# Designing a minibinder for the CHRD domain protein from Calidithermus

Target sequence: MRKTFGIVGLLALTLALGACTQTTTATYKSELRGQNENPPVVTSATGTATATLRADGTLVINGSFKDLSSQLATAVGGGVHLHIGAPGVNGEVVSALSVQAASDLLSGTFSGEVKLDAEEKAALEAGNLYINVHSVTHTSGEIRGQLVKQ

Starting binder: QRRLDDEERREFARRVEAALRAVDPRRATPTVLAFAAHDVLRREGGEGVPEARALARRVLRAYLAELQ

In silico complex, binder last:
Amino acid sequence: MRKTFGIVGLLALTLALGACTQTTTATYKSELRGQNENPPVVTSATGTATATLRADGTLVINGSFKDLSSQLATAVGGGVHLHIGAPGVNGEVVSALSVQAASDLLSGTFSGEVKLDAEEKAALEAGNLYINVHSVTHTSGEIRGQLVKQ
Amino acid sequence: QRRLDDEERREFARRVEAALRAVDPRRATPTVLAFAAHDVLRREGGEGVPEARALARRVLRAYLAELQ
Repeated sequence: MRKTFGIVGLLALTLALGACTQTTTATYKSELRGQNENPPVVTSATGTATATLRADGTLVINGSFKDLSSQLATAVGGGVHLHIGAPGVNGEVVSALSVQAASDLLSGTFSGEVKLDAEEKAALEAGNLYINVHSVTHTSGEIRGQLVKQ
Repeated sequence: QRRLDDEERREFARRVEAALRAVDPRRATPTVLAFAAHDVLRREGGEGVPEARALARRVLRAYLAELQ
């Protein structure tokens, strides 16, 4: 009498959590305030953002703003930008961000995926990238916040 | 990875400089000039190209130094 071992093996299918090809290397937050502008702006407007840096050097940004004192300046590159500059220094545009604004243009959300160059990466690490929201009465910016590493 | 050849880089740099020089001198703050340079990037599809952004930034900085 031959016993053939038919193994119904319990296959524990471990999902190989393949390291995502887009591994996050760091997380950042920004608090956008008028007092961070240069020169400072007196406003009730506020904003927030989060950003994640991926291993491939892509910065992924999501945020919002509210209570602008005048309409989002959509003619200024859509009104929300990533900039390179130290706190208190007005710097060059890195990229416009995609904006979904409320119908009154006083609030909205924004997002972007920005492949950083070497200088932009170094600036991010130094706290020298910032987000800026431009309004029609504050075309150089109403609220600003540096991206701060968490 | 996109790269500009030497001729493309020179032509782009000339267009960025031309845009900067076209700004009314009475309005030519660093912020206004930065938008002018960025507008060239957007028109030409260079905003998503790290090399093009870096080149525009270098041209802008050279121009700002000339104004001082």

Every structure and binding outcome here is computed, not measured in an experiment.

## Variant 1

What does R53E do in the binder's third helix?

Prediction: It is expected to hurt greatly. R53 hydrogen-bonds to the backbone of target K115 and forms a salt bridge with E120. Glutamate can do neither and probably repels E120. No reliable binding pose emerges, so the starting design remains the incumbent, the best so far.

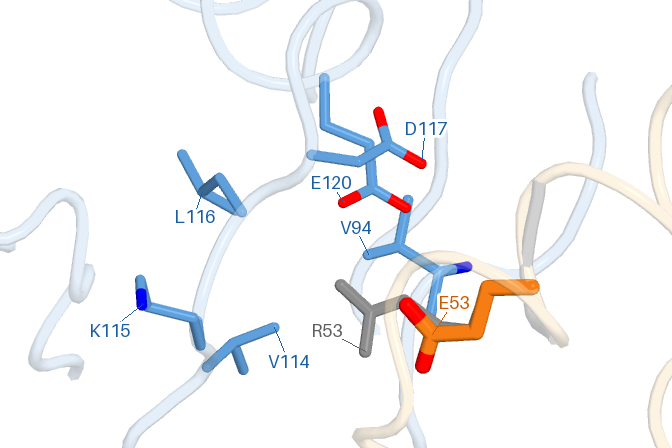
R53E overlaid on the earlier pose near target K115 and E120, with the old side chain gray, the new one orange and target residues blue. In every panel, a dashed line is a polar contact in that particular model; the text counts only contacts that most of the models share.

## Variant 2

How does R61E, further along that helix, fare?

Prediction: This mutation is expected to hurt badly. R61 forms salt bridges with target E92 and E119, so the reversal likely turns attraction into repulsion. The variant has no dependable pose and is dropped.

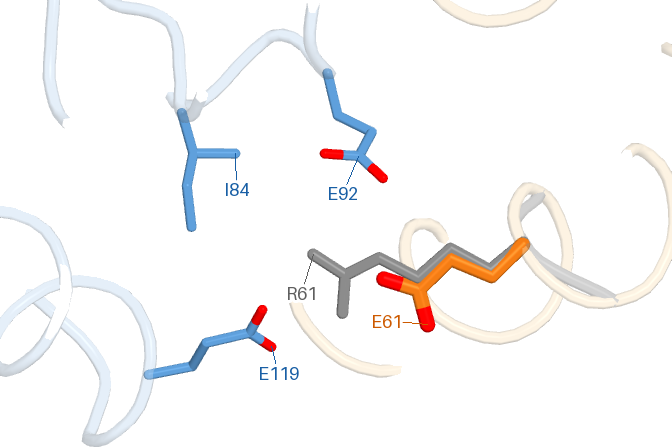
R61E overlaid on the earlier pose, beside target E92 and E119.

## Variant 3

What happens with R53K?

Prediction: It is expected to hurt severely, and R53 stays. Lysine keeps the charge, yet the complex cannot be modelled with confidence. Reaching both the target's K115 backbone and E120 may require arginine's longer side chain and broad guanidinium group.

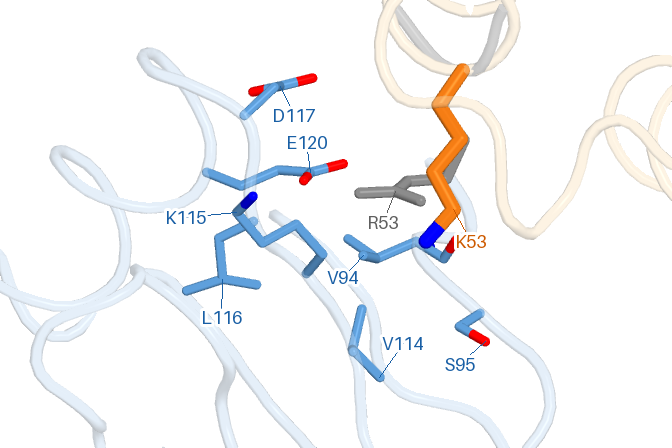
R53K overlaid on the earlier pose, near target K115, D117 and E120.

## Variant 4

What follows from P50W in the third helix?

Prediction: The change is expected to hurt greatly and is discarded. P50 rests against target K115 and D117, while the tryptophan variant finds no convincing pose. The large ring may not fit, or the helix may depend on proline's rigidity.

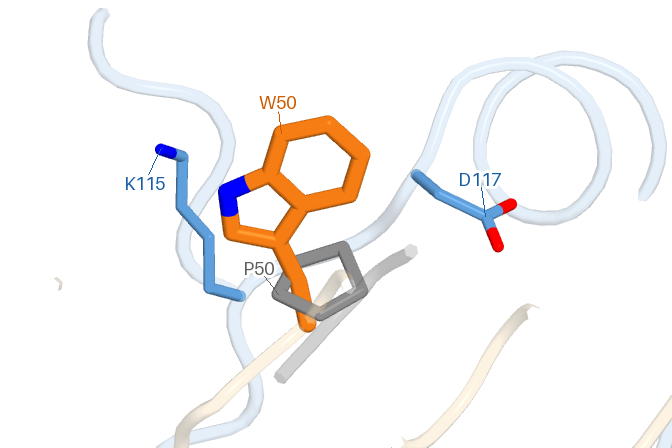
P50W with target K115 and D117.

## Variant 5

How does G46L, in the loop before the third helix, compare?

Prediction: It is expected to help, and becomes the incumbent. Neither glycine nor leucine holds a steady contact with the target, and binder R42 stops packing against target G77, so the contacts do not explain the gain. Leucine might restrain a flexible loop.

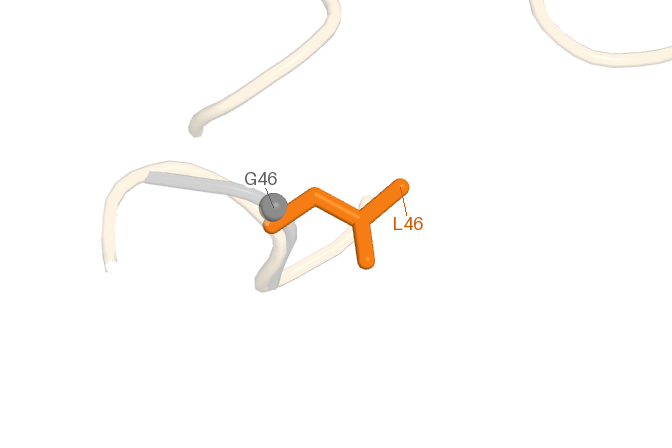
G46L, with no target residue close enough to draw.

## Variant 6

What does R61I do to the G46L design?

Prediction: It is expected to hurt badly, so the incumbent stands. Isoleucine cannot replace arginine's salt bridges with target E92 and E119, and no reliable pose remains. Together with R61E, this suggests that avoiding repulsion is not enough and the position needs positive charge.

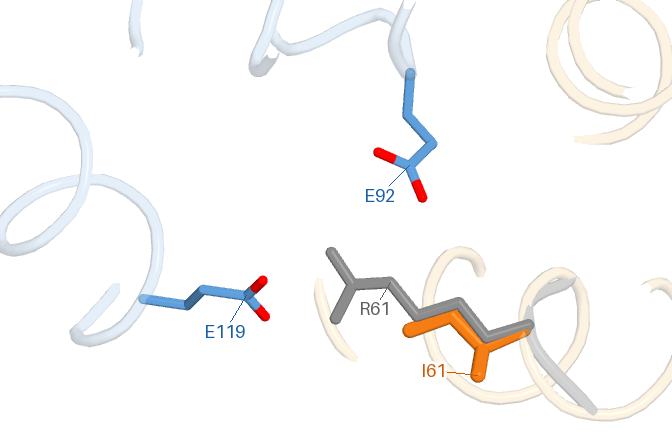
R61I overlaid on the earlier pose, near target E92 and E119.

## Variant 7

What is the effect of R27E, in a binder loop?

Prediction: It is expected to make essentially no difference and is not kept. Neither side chain has a lasting contact with the target, which probably explains why charge reversal is tolerated here.

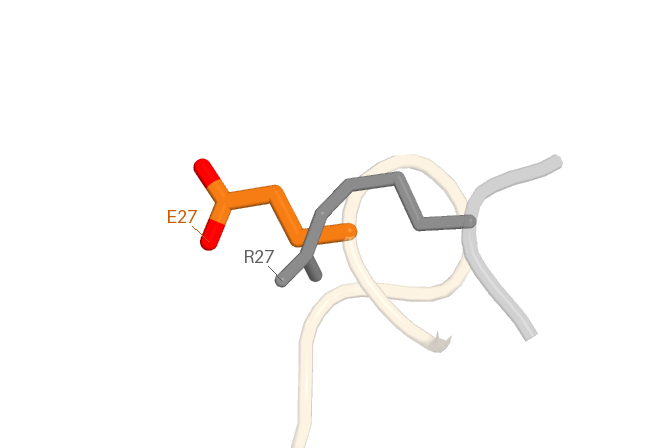
R27E, with no target residue near enough to show.

## Variant 8

How does L64R, late in the third helix, fare?

Prediction: It is expected to help greatly, giving a new incumbent, G46L+L64R. Leucine has no steady target contact, whereas arginine just grazes target E92. So light a touch hardly accounts for the gain, though extra positive charge near an acidic surface may contribute.

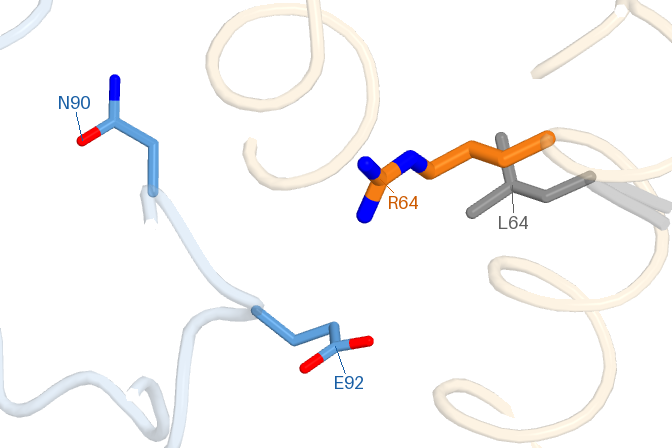
L64R with target N90 and E92.

## Variant 9

What comes of R42Q in the binder's second helix?

Prediction: This mutation is expected to help, and the incumbent becomes R42Q+G46L+L64R. In the G46L+L64R model, R42 again packs against target G77 and also hydrogen-bonds to its backbone. Glutamine only brushes G77 and A96. The contacts leave the improvement unexplained, but suggest that this hydrogen bond is dispensable.

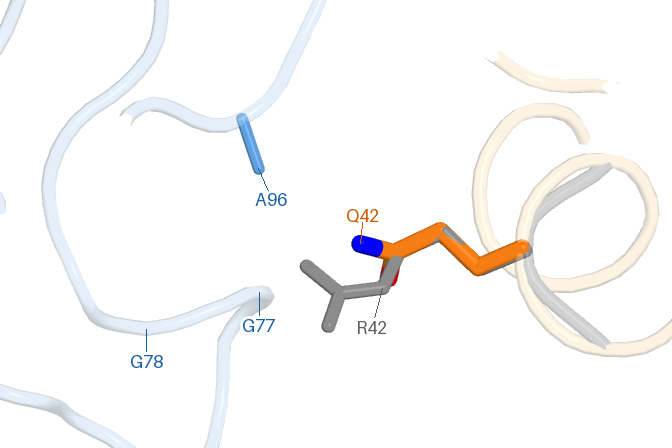
R42Q with target G77, G78 and A96.

## Variant 10

What does R61N do?

Prediction: It is expected to hurt greatly and is set aside. R61 lies against target E92 and pairs with both E92 and E119, whereas the short, neutral asparagine makes only glancing contact with E92. Binder H38 also loses its packing on target A96. Polarity without charge or reach seems insufficient.

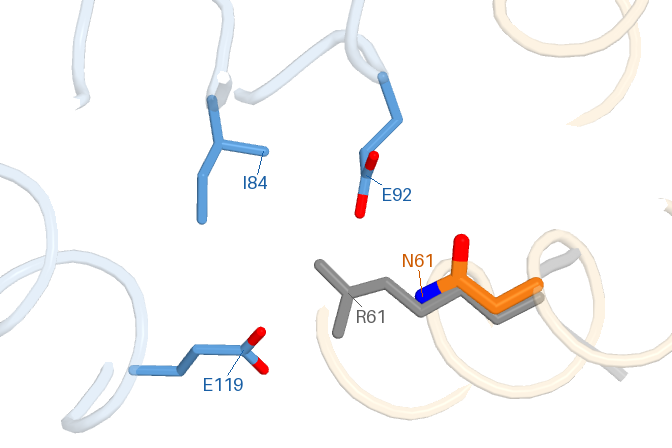
R61N with target I84, E92 and E119.

## Variant 11

How does R57K, in the middle of the third helix, compare?

Prediction: It is expected to hurt, so R57 is retained. Lysine preserves the salt bridges to target D117, E119 and E120 and the packing on E92, but loses arginine's packing against E119 and E120. The flat guanidinium group apparently adds a close fit that charge alone does not supply.

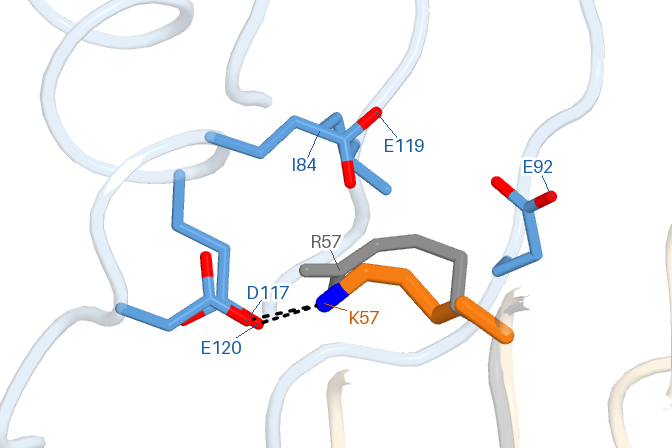
R57K with target E92, D117, E119 and E120.

## Variant 12

What happens with R53Y?

Prediction: It is expected to hurt severely, leaving the incumbent unchanged. Tyrosine can donate a hydrogen bond, but cannot form the salt bridge with target E120, and its rigid ring may suit the K115 backbone poorly. No trustworthy pose is found.

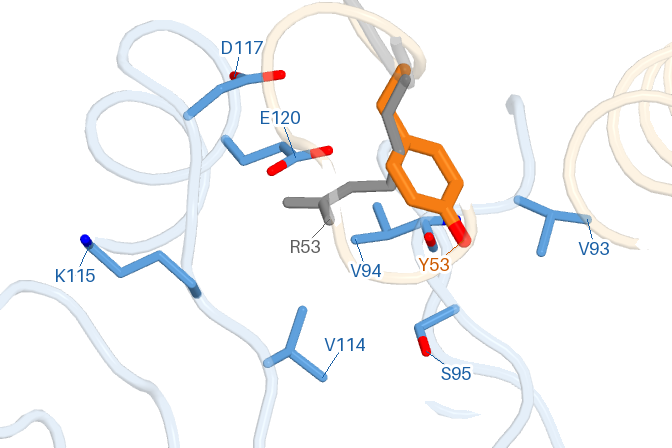
R53Y overlaid on the earlier pose, near target K115, D117 and E120.

## Variant 13

What is the effect of A34K in the second helix?

Prediction: The mutation is expected to hurt greatly and is not kept. A34 lightly touches target G91, E92 and V93. Lysine hydrogen-bonds to the G91 backbone and packs on V93, and binder R64 gains a salt bridge with E92. However, binder H38 loses its packing on A96, as does binder L60 on E92. The longer side chain may shift how the helices sit, costing more than the new bonds return.

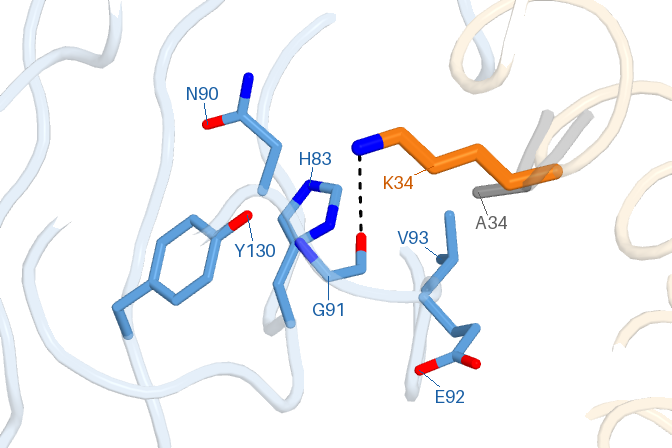
A34K with target G91, E92 and V93.

## Variant 14

How does R57Y fare?

Prediction: It is expected to hurt badly, and the incumbent holds. An uncharged ring cannot reproduce the salt bridges to target D117, E119 and E120, and the pose becomes uncertain. The milder penalty for lysine suggests that charge matters most here, with shape second.

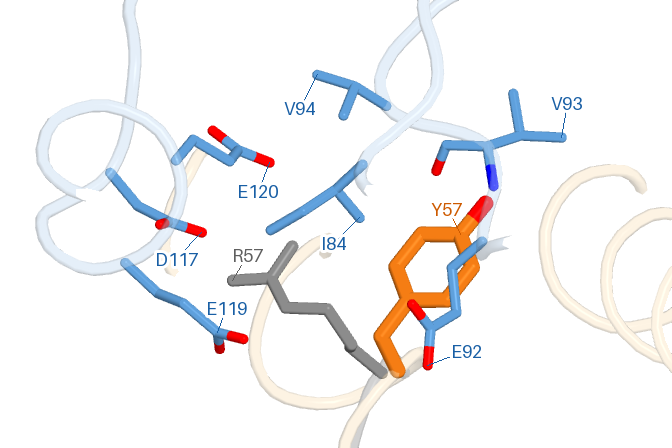
R57Y overlaid on the earlier pose, near target E92, D117, E119 and E120.

## Variant 15

What does R53K do in the R42Q+G46L+L64R design?

Prediction: Again it is expected to hurt greatly, and is dropped. The incumbent's R53 still links the target's K115 backbone and E120, and lysine yields no reliable pose. The improvements elsewhere do not appear to relax the need for arginine.

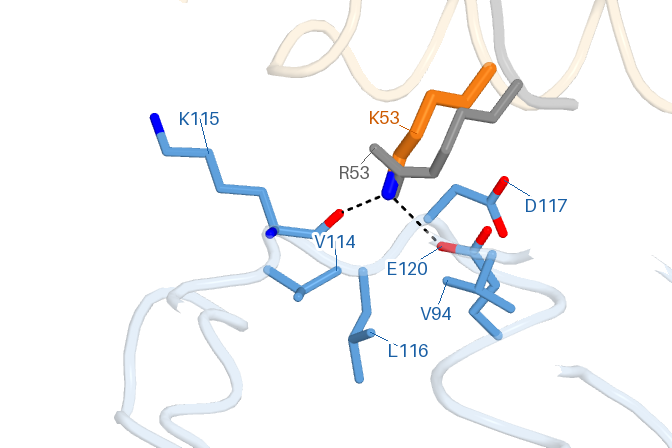
R53K with target K115, D117 and E120.

## Variant 16

What follows from E47R, in the loop before the third helix?

Prediction: It is expected to hurt severely, so E47 stays. Glutamate packs against target S95 and hydrogen-bonds to it and to the A96 backbone. Arginine's side chain donates hydrogen bonds where glutamate's accepts them, a likely reason why no dependable pose survives.

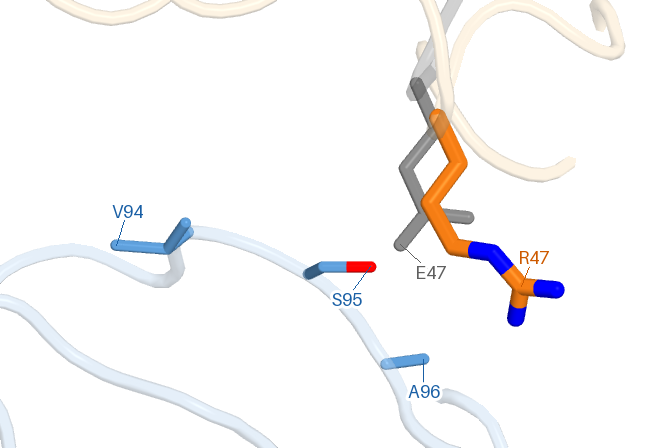
E47R with target V94, S95 and A96.

## Variant 17

How does R53T compare?

Prediction: This variant is expected to hurt greatly and is discarded. Neutral threonine is probably too short to reach the target's K115 backbone and E120 as arginine does, and the binder cannot be placed with confidence.

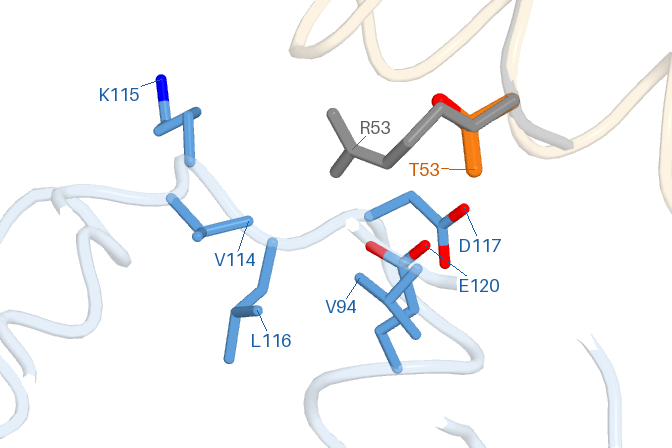
R53T overlaid on the earlier pose, near target K115 and E120.

## Variant 18

What does R53H do?

Prediction: It is expected to hurt badly, so the incumbent stands. Histidine is shorter than arginine and mostly uncharged at neutral pH, making it an unlikely substitute at the target's K115 backbone and E120. It too gives no convincing pose.

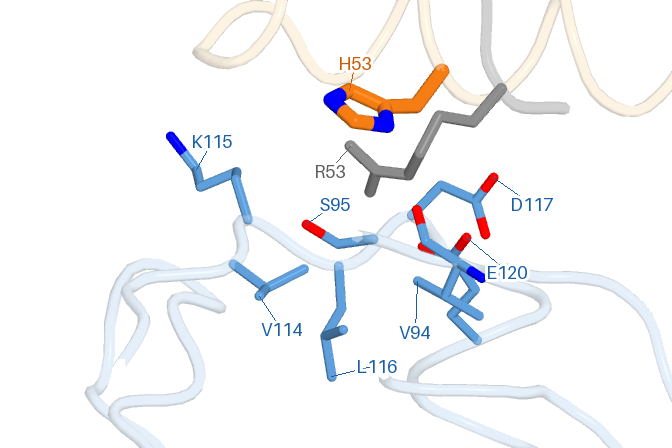
R53H with target K115, D117 and E120.

## What does this target want from a binder?

The best design is R42Q+G46L+L64R, predicted to bind far better than the start, with a confidently modelled interface.

Final binder: QRRLDDEERREFARRVEAALRAVDPRRATPTVLAFAAHDVLQREGLEGVPEARALARRVLRAYRAELQ

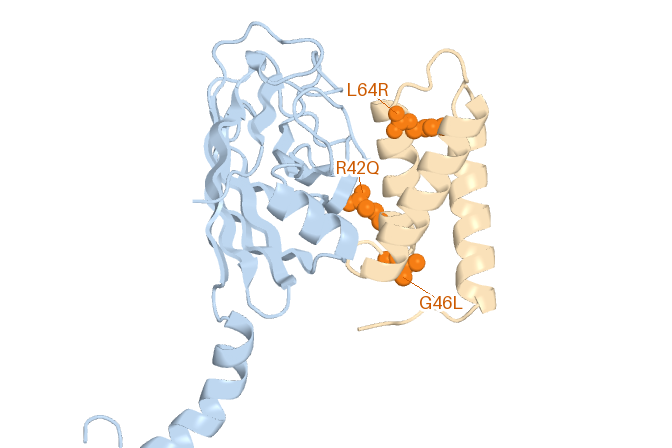
The final complex, with the target pale blue, the binder pale orange and the side chains that differ from the start as orange spheres.

The predictions favor arginines at binder positions 53, 57 and 61, along one face of the third helix, meeting the target's acidic E92, D117, E119 and E120. Every replacement tried at these positions is expected to hurt, even lysine at 53 and 57. They also favor a hydrogen-bond acceptor like E47 by target S95 and A96, and compact side chains at 34 and 50, though each of these rests on a single mutation.

In the model, binder F35 packs against target V76, H81, V93 and H134, H38 against V93 and A96, L60 against E92, and T31 against S140. None is mutated here, so their side-chain preferences remain untested.

The predicted gains come from the margins, with glutamine at 42, leucine at 46 and arginine at 64, and none adds a firm contact of its own. The predictions argue against removing or reversing charge opposite the acidic patch, and against adding bulk at close-fitting positions, even when it brings new bonds.